Side-chain chemistry at a minibinder interface

A site that mixes hydrophobic side chains, charged groups and exposed backbone poses a chemical problem: a binder must cover the greasy parts while replacing the hydrogen bonds that polar groups lose when water leaves. Here the site belonged to a nucleotidyltransferase family protein from Acidimicrobiaceae, and the binder was a helical miniprotein of 93 residues. All structures and changes in binding came from computation, not measurement.

Target sequence: MKTVREEIEQNRASIDALVHKHRGISASLFGSVARGEETANSDIDFLVEFEKGSSLFDLLHLQDDLQILLGRNVDVVSVGGLKKRDDHIRLEAVSL

Starting binder sequence: NKRQSPKEFGKQFRDKMYRLEPKEQDELSLNNLRELYKMTNGKSAKEIPPRYVLVAYLVILEIQEKSKNPEILKLAKKLKKKVEELIKELEAQ

Structure prediction before any mutation:
């Protein structure tokens, strides 16, 4: 039985390709998967830095493509959308 | 049922707009409106995921609230009409 983290690593190249396809520069995991607390039904939370000139639709398309690739719910949060109160996300994030 | 509802995407957009200087706000607004046009032009609601339509609506509302640029407001108004038509199509399903 694969963990969620192991499934992500197995798909690393495809994830990287989708991130770049949608004008992402880099991606990190955060949330329960980053903390090693995920269950079989946990969402996967990605923190993504997007190029200047990107739109919110790059984020939505990436989220959808990642959900299709990984077969589970995915949340994408942009680095540019983080507030000061979201510092915990930056601190816990694990680079892909 | 998720923290990534259409409302949460709209909030992310609003927060990003709030941090930008007016010139950068205009650039972000135009980038989004152009992609909205490409996504919606000539399409029916069957061809667009419903949550994209709802997020599009919220993004337009935030642009209308923040922008002082007449050309951006004019484009936002036109696209809002199209998105409202798509929403009506979704409600009829």
């Amino acid at each position: 039985m694969k963990t969620v983290r192991e499934e992500i690593e197995q798909n690393r190249a495809s994830i990287d390709a989708l991130v770049h396809k949608h004008r992402g520069i880099s991606a990190s995991l955060f949330g329960s998967v980053a903390r090693g607390e995920e269950t079989a039904n946990s969402d996967i939370d990605f923190l993504v830095e997007f190029e200047k000139g990107s739109s919110l639709f790059d984020l939505l398309h990436l989220q959808d493509d990642l959900q299709i690739l990984l077969g589970r719910n995915v949340d994408v949060v942009s680095v540019g959308g983080l507030k000061k109160r979201d510092d915990h996300i930056r601190l816990e994030a694990v680079s892909l | 049922n998720k923290r990534q509802s259409p409302k949460e995407f709209g909030k992310q957009f609003r927060d990003k707009m709030y941090r930008l200087e007016p010139k950068e706000q205009d650039e972000l607004s135009l980038n989004n409106l152009r992609e909205l046009y490409k996504m919606t032009n000539g399409k029916s609601a069957k061809e667009i995921p419903p949550r994209y339509v709802l997020v599009a609506y919220l993004v337009i509302l935030e642009i209308q609230e923040k922008s002082k640029n007449p050309e951006i407001l004019k484009l936002a108004k036109k696209l809002k009409k199209k998105v409202e038509e798509l929403i009506k199509e979704l409600e009829a399903q």

Each variant was compared with the parent sequence, the best design up to that point.

When D to Q at position 15 and V to I at position 55 were introduced, binding was predicted to weaken. Binder D15, in helix 1, had formed a salt bridge with target K83, while V55, in helix 3, lay against target L56 and L60. The variant could not be placed reliably on the target, and lost charge, added bulk or both may have been responsible.

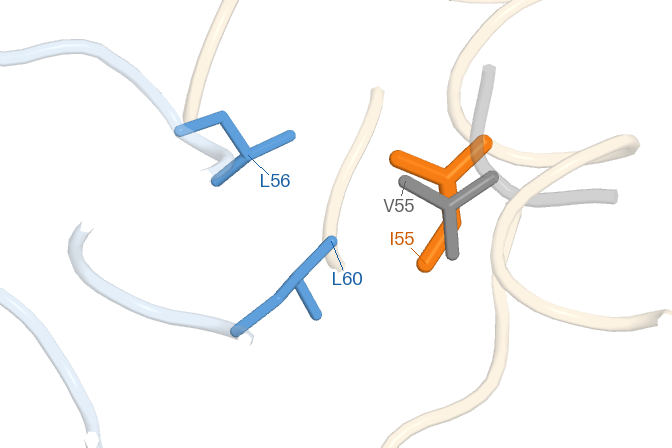
V to I at position 55, with the old side chain gray, the new one orange, and target L56 and L60 blue. In every panel, a dashed line is a polar contact in that particular model; the text follows the consensus of the predictions, so the two can differ.

In the presence of D to P at position 15, modelled binding appeared unaffected. Proline gave up the salt bridge and met target L56 as the binder shifted, bringing its Y18 and L20 against target K52. These contacts may have offset losses at binder Q4 and F9. The parent sequence was kept.

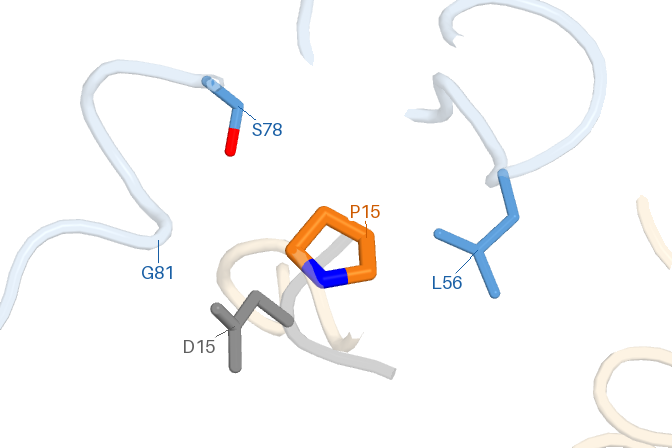
D to P at position 15, with the old binder overlaid on the new pose near target L56, S78 and G81.

With K to T at position 2, the binder was predicted to hold about as tightly. Both side chains only grazed the target near D43, suggesting that this loop position contributed little. The mutation was not retained.

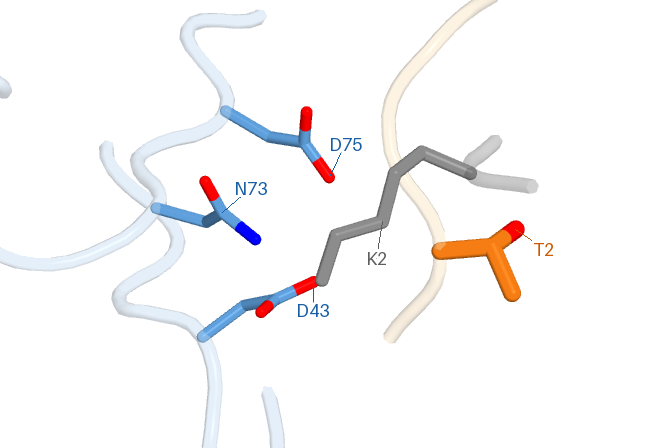
K to T at position 2, near target D43, N73 and D75.

When R to Q at position 19 and L to R at position 36 were introduced, predicted binding weakened. Binder R19 had hydrogen-bonded to the backbone of target G80 and L82, and binder L36, in helix 2, had rested on target F57. No dependable pose emerged. A charge beside that aromatic ring was a plausible cost, but neither mutation was tested alone.

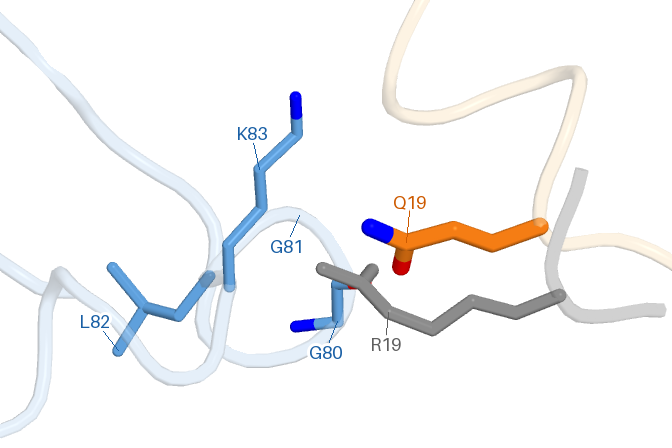
R to Q at position 19, overlaid on the earlier pose beside target G80 through K83.

In the presence of R to N at position 19, computed binding appeared greatly enhanced. Asparagine kept the hydrogen bonds from helix 1 to the backbone of target G80 and L82. Elsewhere, binder Q4 gained a hydrogen bond to target Q63, binder Q12 bonded to the backbone of target V76, and binder D15 met target G81. Reaching the same partners with a shorter, less flexible side chain may have seated the helix better. This variant became the parent sequence.

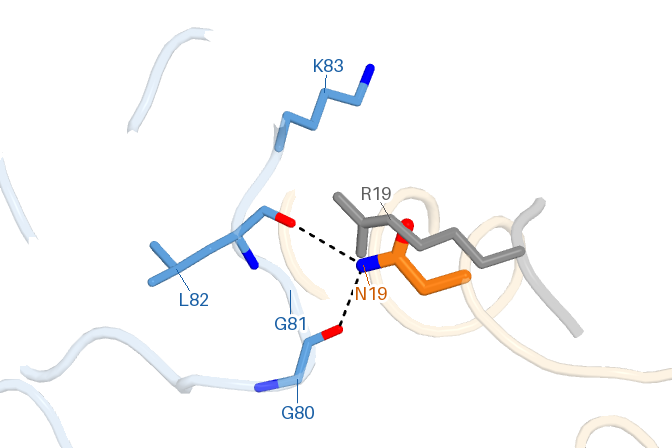
R to N at position 19, beside target G80 through K83.

With Y to S at position 52, the binder was predicted to hold far less tightly. The tyrosine in helix 3 had covered target L60 and H61 while hydrogen-bonding to H61 and D64. Serine kept a hydroxyl but lacked the ring's surface and reach, probably explaining why no convincing complex was obtained.

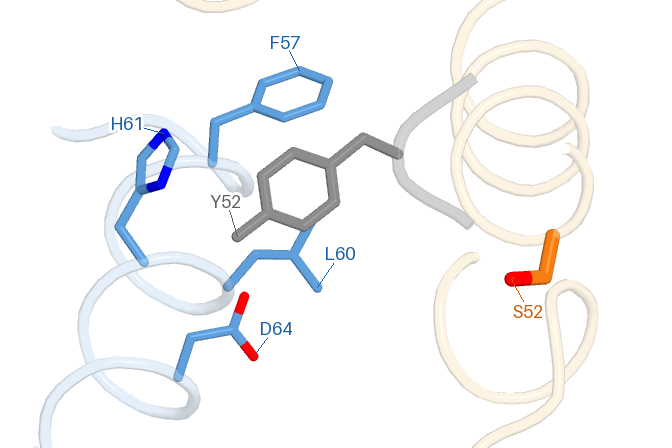
Y to S at position 52, overlaid on the earlier pose beside target F57, L60, H61 and D64.

When F to L at position 9 was introduced, predicted binding improved greatly. The phenylalanine in helix 1 had touched target L56, L59, L60 and Q63. Leucine retained only L60, while binder Y52 gained a hydrogen bond to that residue's backbone. The smaller hydrophobic group may have eased crowding, so touching more of the target had not necessarily meant fitting better. This mutation joined the parent sequence.

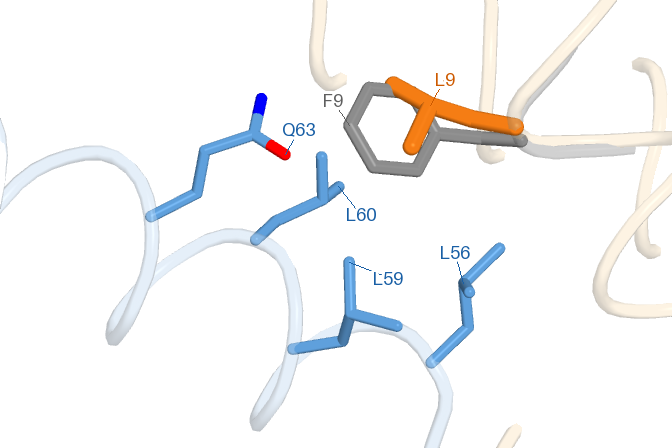
F to L at position 9, near target L56, L59, L60 and Q63.

In the presence of K to T at position 16, modelled binding appeared little changed. Either residue lay against target G80, suggesting that this helix 1 contact needed no positive charge. A new hydrogen bond from binder R3 to target Q67 brought no evident benefit, and lysine stayed.

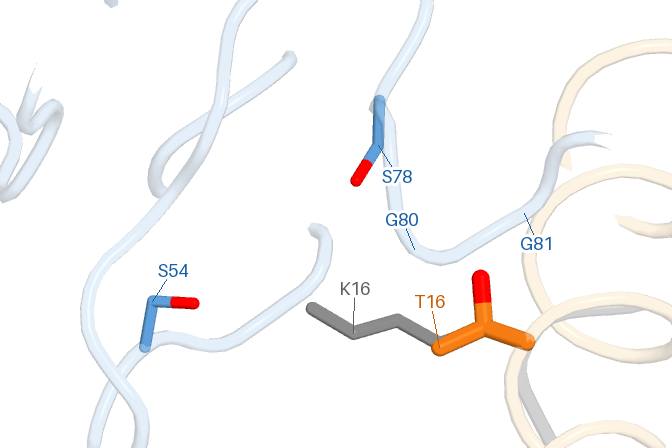
K to T at position 16, near target S54, S78, G80 and G81.

With Y to W at position 18, the binder was expected to hold about as tightly. Both rings, projecting from helix 1, merely brushed target K83. Binder D15 lost its salt bridge to that lysine, perhaps balanced by gains such as binder F13 meeting target L56. The parent sequence was unchanged.

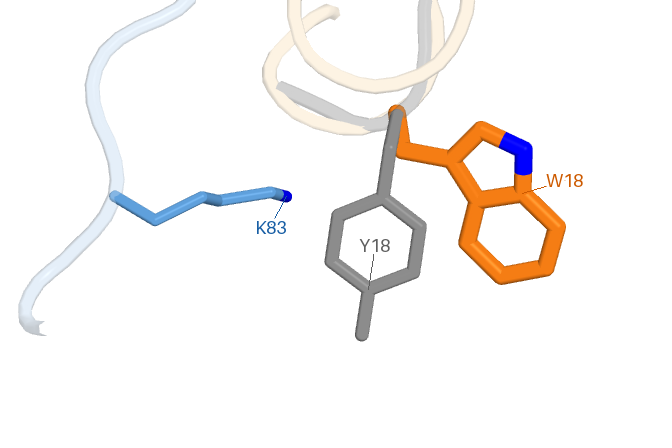
Y to W at position 18, beside target K83.

When N to I at position 32 was introduced, predicted binding weakened sharply. The asparagine in helix 2 had sat against target S55 and hydrogen-bonded to the backbone of target L56. Isoleucine's branched, nonpolar side chain could not supply that bond, a likely reason the variant found no reliable placement.

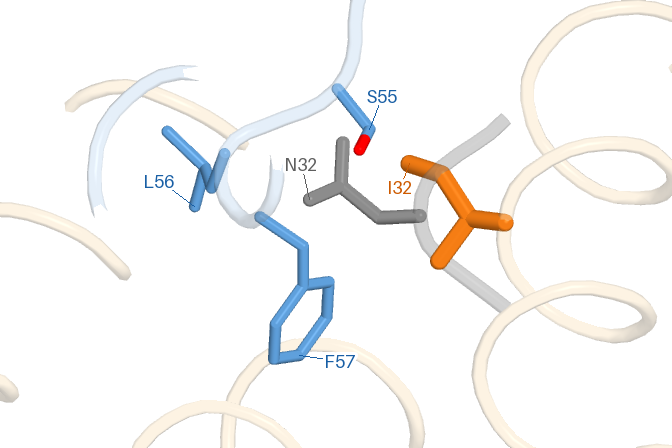
N to I at position 32, near target S55, L56 and F57.

In the presence of A to F at position 56, computed binding appeared greatly diminished. Both residues reached target F57 from helix 3, but with phenylalanine present, binder L36 lost that ring and binder N31 lost its bonds to the backbone of target K52 and S54. The extra bulk probably pushed the neighbouring surfaces apart.

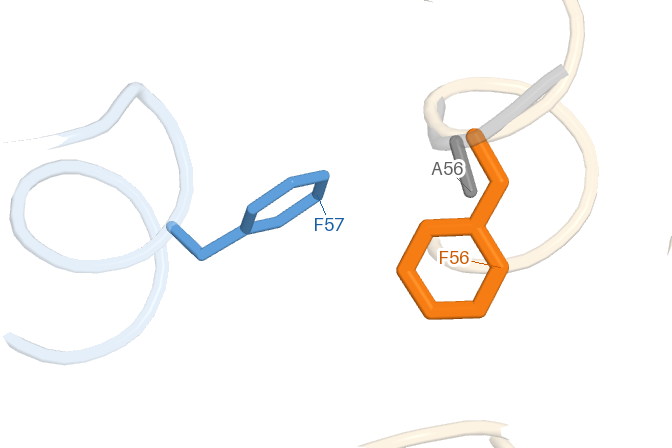
A to F at binder position 56, beside target F57.

With N to V at position 19 and N to L at position 31, the binder was predicted to hold far less tightly. Valine made no lasting contact where asparagine had bonded to target G80 and L82. Leucine still touched target G53 but lost the hydrogen bonds to the backbone of K52 through S54. Both mutations removed polar partners from target loops, and their shares of the cost could not be separated.

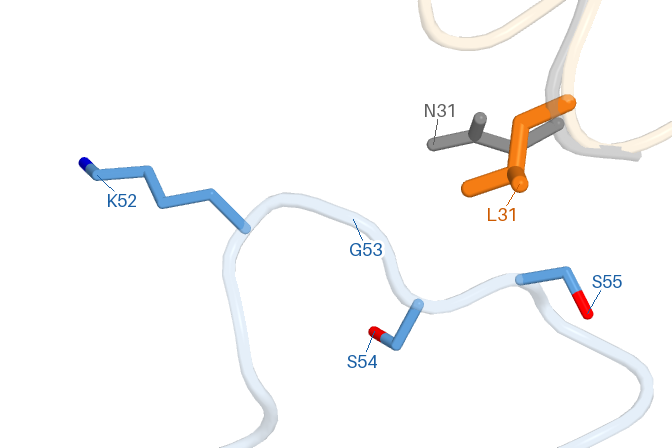
N to L at position 31, near target K52 through S55.

When Y to D at position 18 and L to Y at position 28 were introduced, binding was predicted to improve. Aspartate turned a glancing contact with target K83 into a salt bridge. In helix 2, tyrosine rested on target S55, whereas leucine had only skimmed target S54. Binder D15 gave up its bridge to K83, and target L56 gained binder F13 while losing binder V55. Either mutation might have supplied the benefit, and both entered the parent sequence.

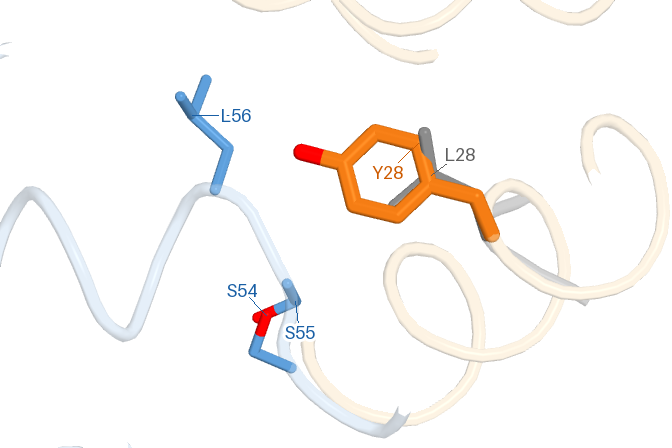
L to Y at position 28, near target S54, S55 and L56.

In the presence of N to H at position 32, modelled binding appeared much diminished. Histidine preserved the backbone hydrogen bond and added packing against target L56 and F57, but binder F13 and Y28 lost their contacts with target L56 and S55, respectively. The hydrogen bond alone was evidently insufficient, and the ring may have been too large.

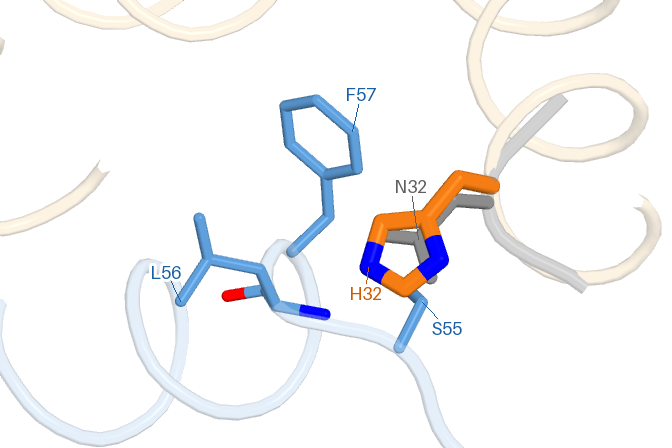
N to H at position 32, near target S55, L56 and F57.

With E to D at position 35, the binder was predicted to hold about as tightly. The glutamate in helix 2 had scarcely reached target S55 and F57. Aspartate lay against both, hydrogen-bonded to S55 and formed a salt bridge with target R23. Repulsion from nearby target D58 may have cancelled those gains, and the mutation was not carried forward.

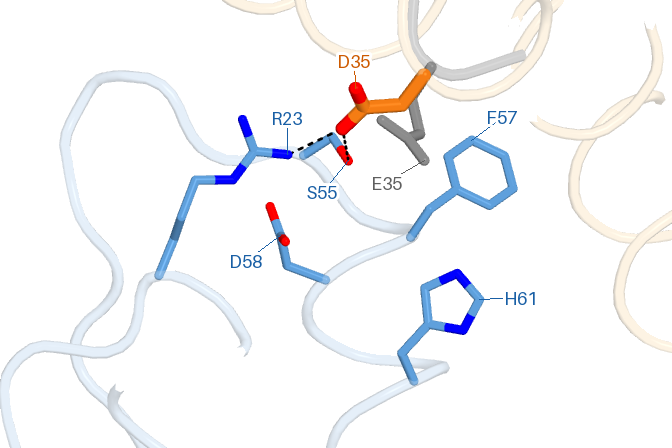
E to D at position 35, near target R23, S55, F57, D58 and H61.

When N to E at position 31 was introduced, predicted binding stayed about the same. Hydrogen bonds to the backbone of target K52 through S54 gave way to a salt bridge with target R23, apparently an even exchange. The parent sequence kept asparagine.

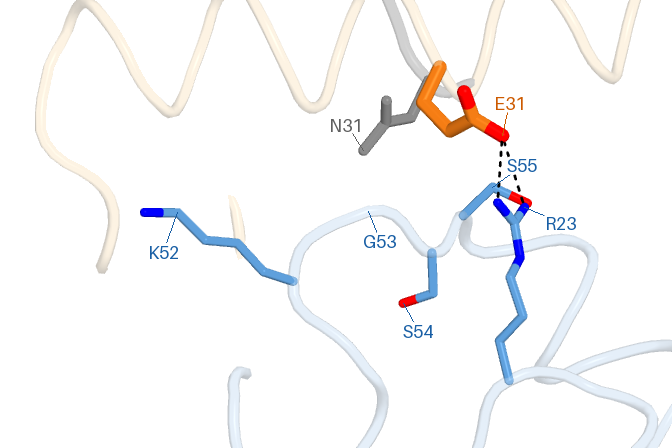
N to E at position 31, near target R23 and K52 through S55.

The best design overall carried F to L at position 9, Y to D at position 18, R to N at position 19 and L to Y at position 28. Its interface was modelled with confidence, and its predicted binding was far better than that of the start.

Final binder sequence: NKRQSPKELGKQFRDKMDNLEPKEQDEYSLNNLRELYKMTNGKSAKEIPPRYVLVAYLVILEIQEKSKNPEILKLAKKLKKKVEELIKELEAQ

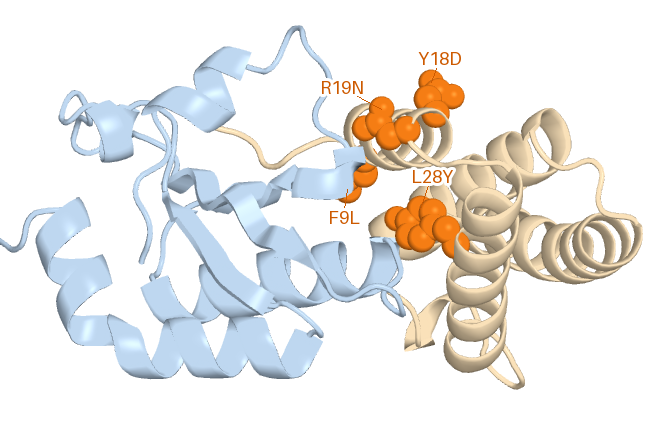
The final complex, with the target pale blue, the binder pale orange and side chains that differ from the start as orange spheres.

Taken together, the predictions favored closely fitted cover over target L56, F57 and L60. In the binder, that meant leucine over phenylalanine at position 9, a small residue at 56, and tyrosine at 52 for both packing and hydrogen bonds, with L36, M39 and V55 completing the hydrophobic surface. Against the target's backbone, they favored compact asparagines at binder positions 19 and 32, while 31 accepted asparagine or glutamate. Aspartate at 18 and tyrosine at 28 were favored as a pair. The changes to avoid were added bulk at 32 or 56, loss of the ring at 52, and nonpolar replacements for the backbone-binding amides.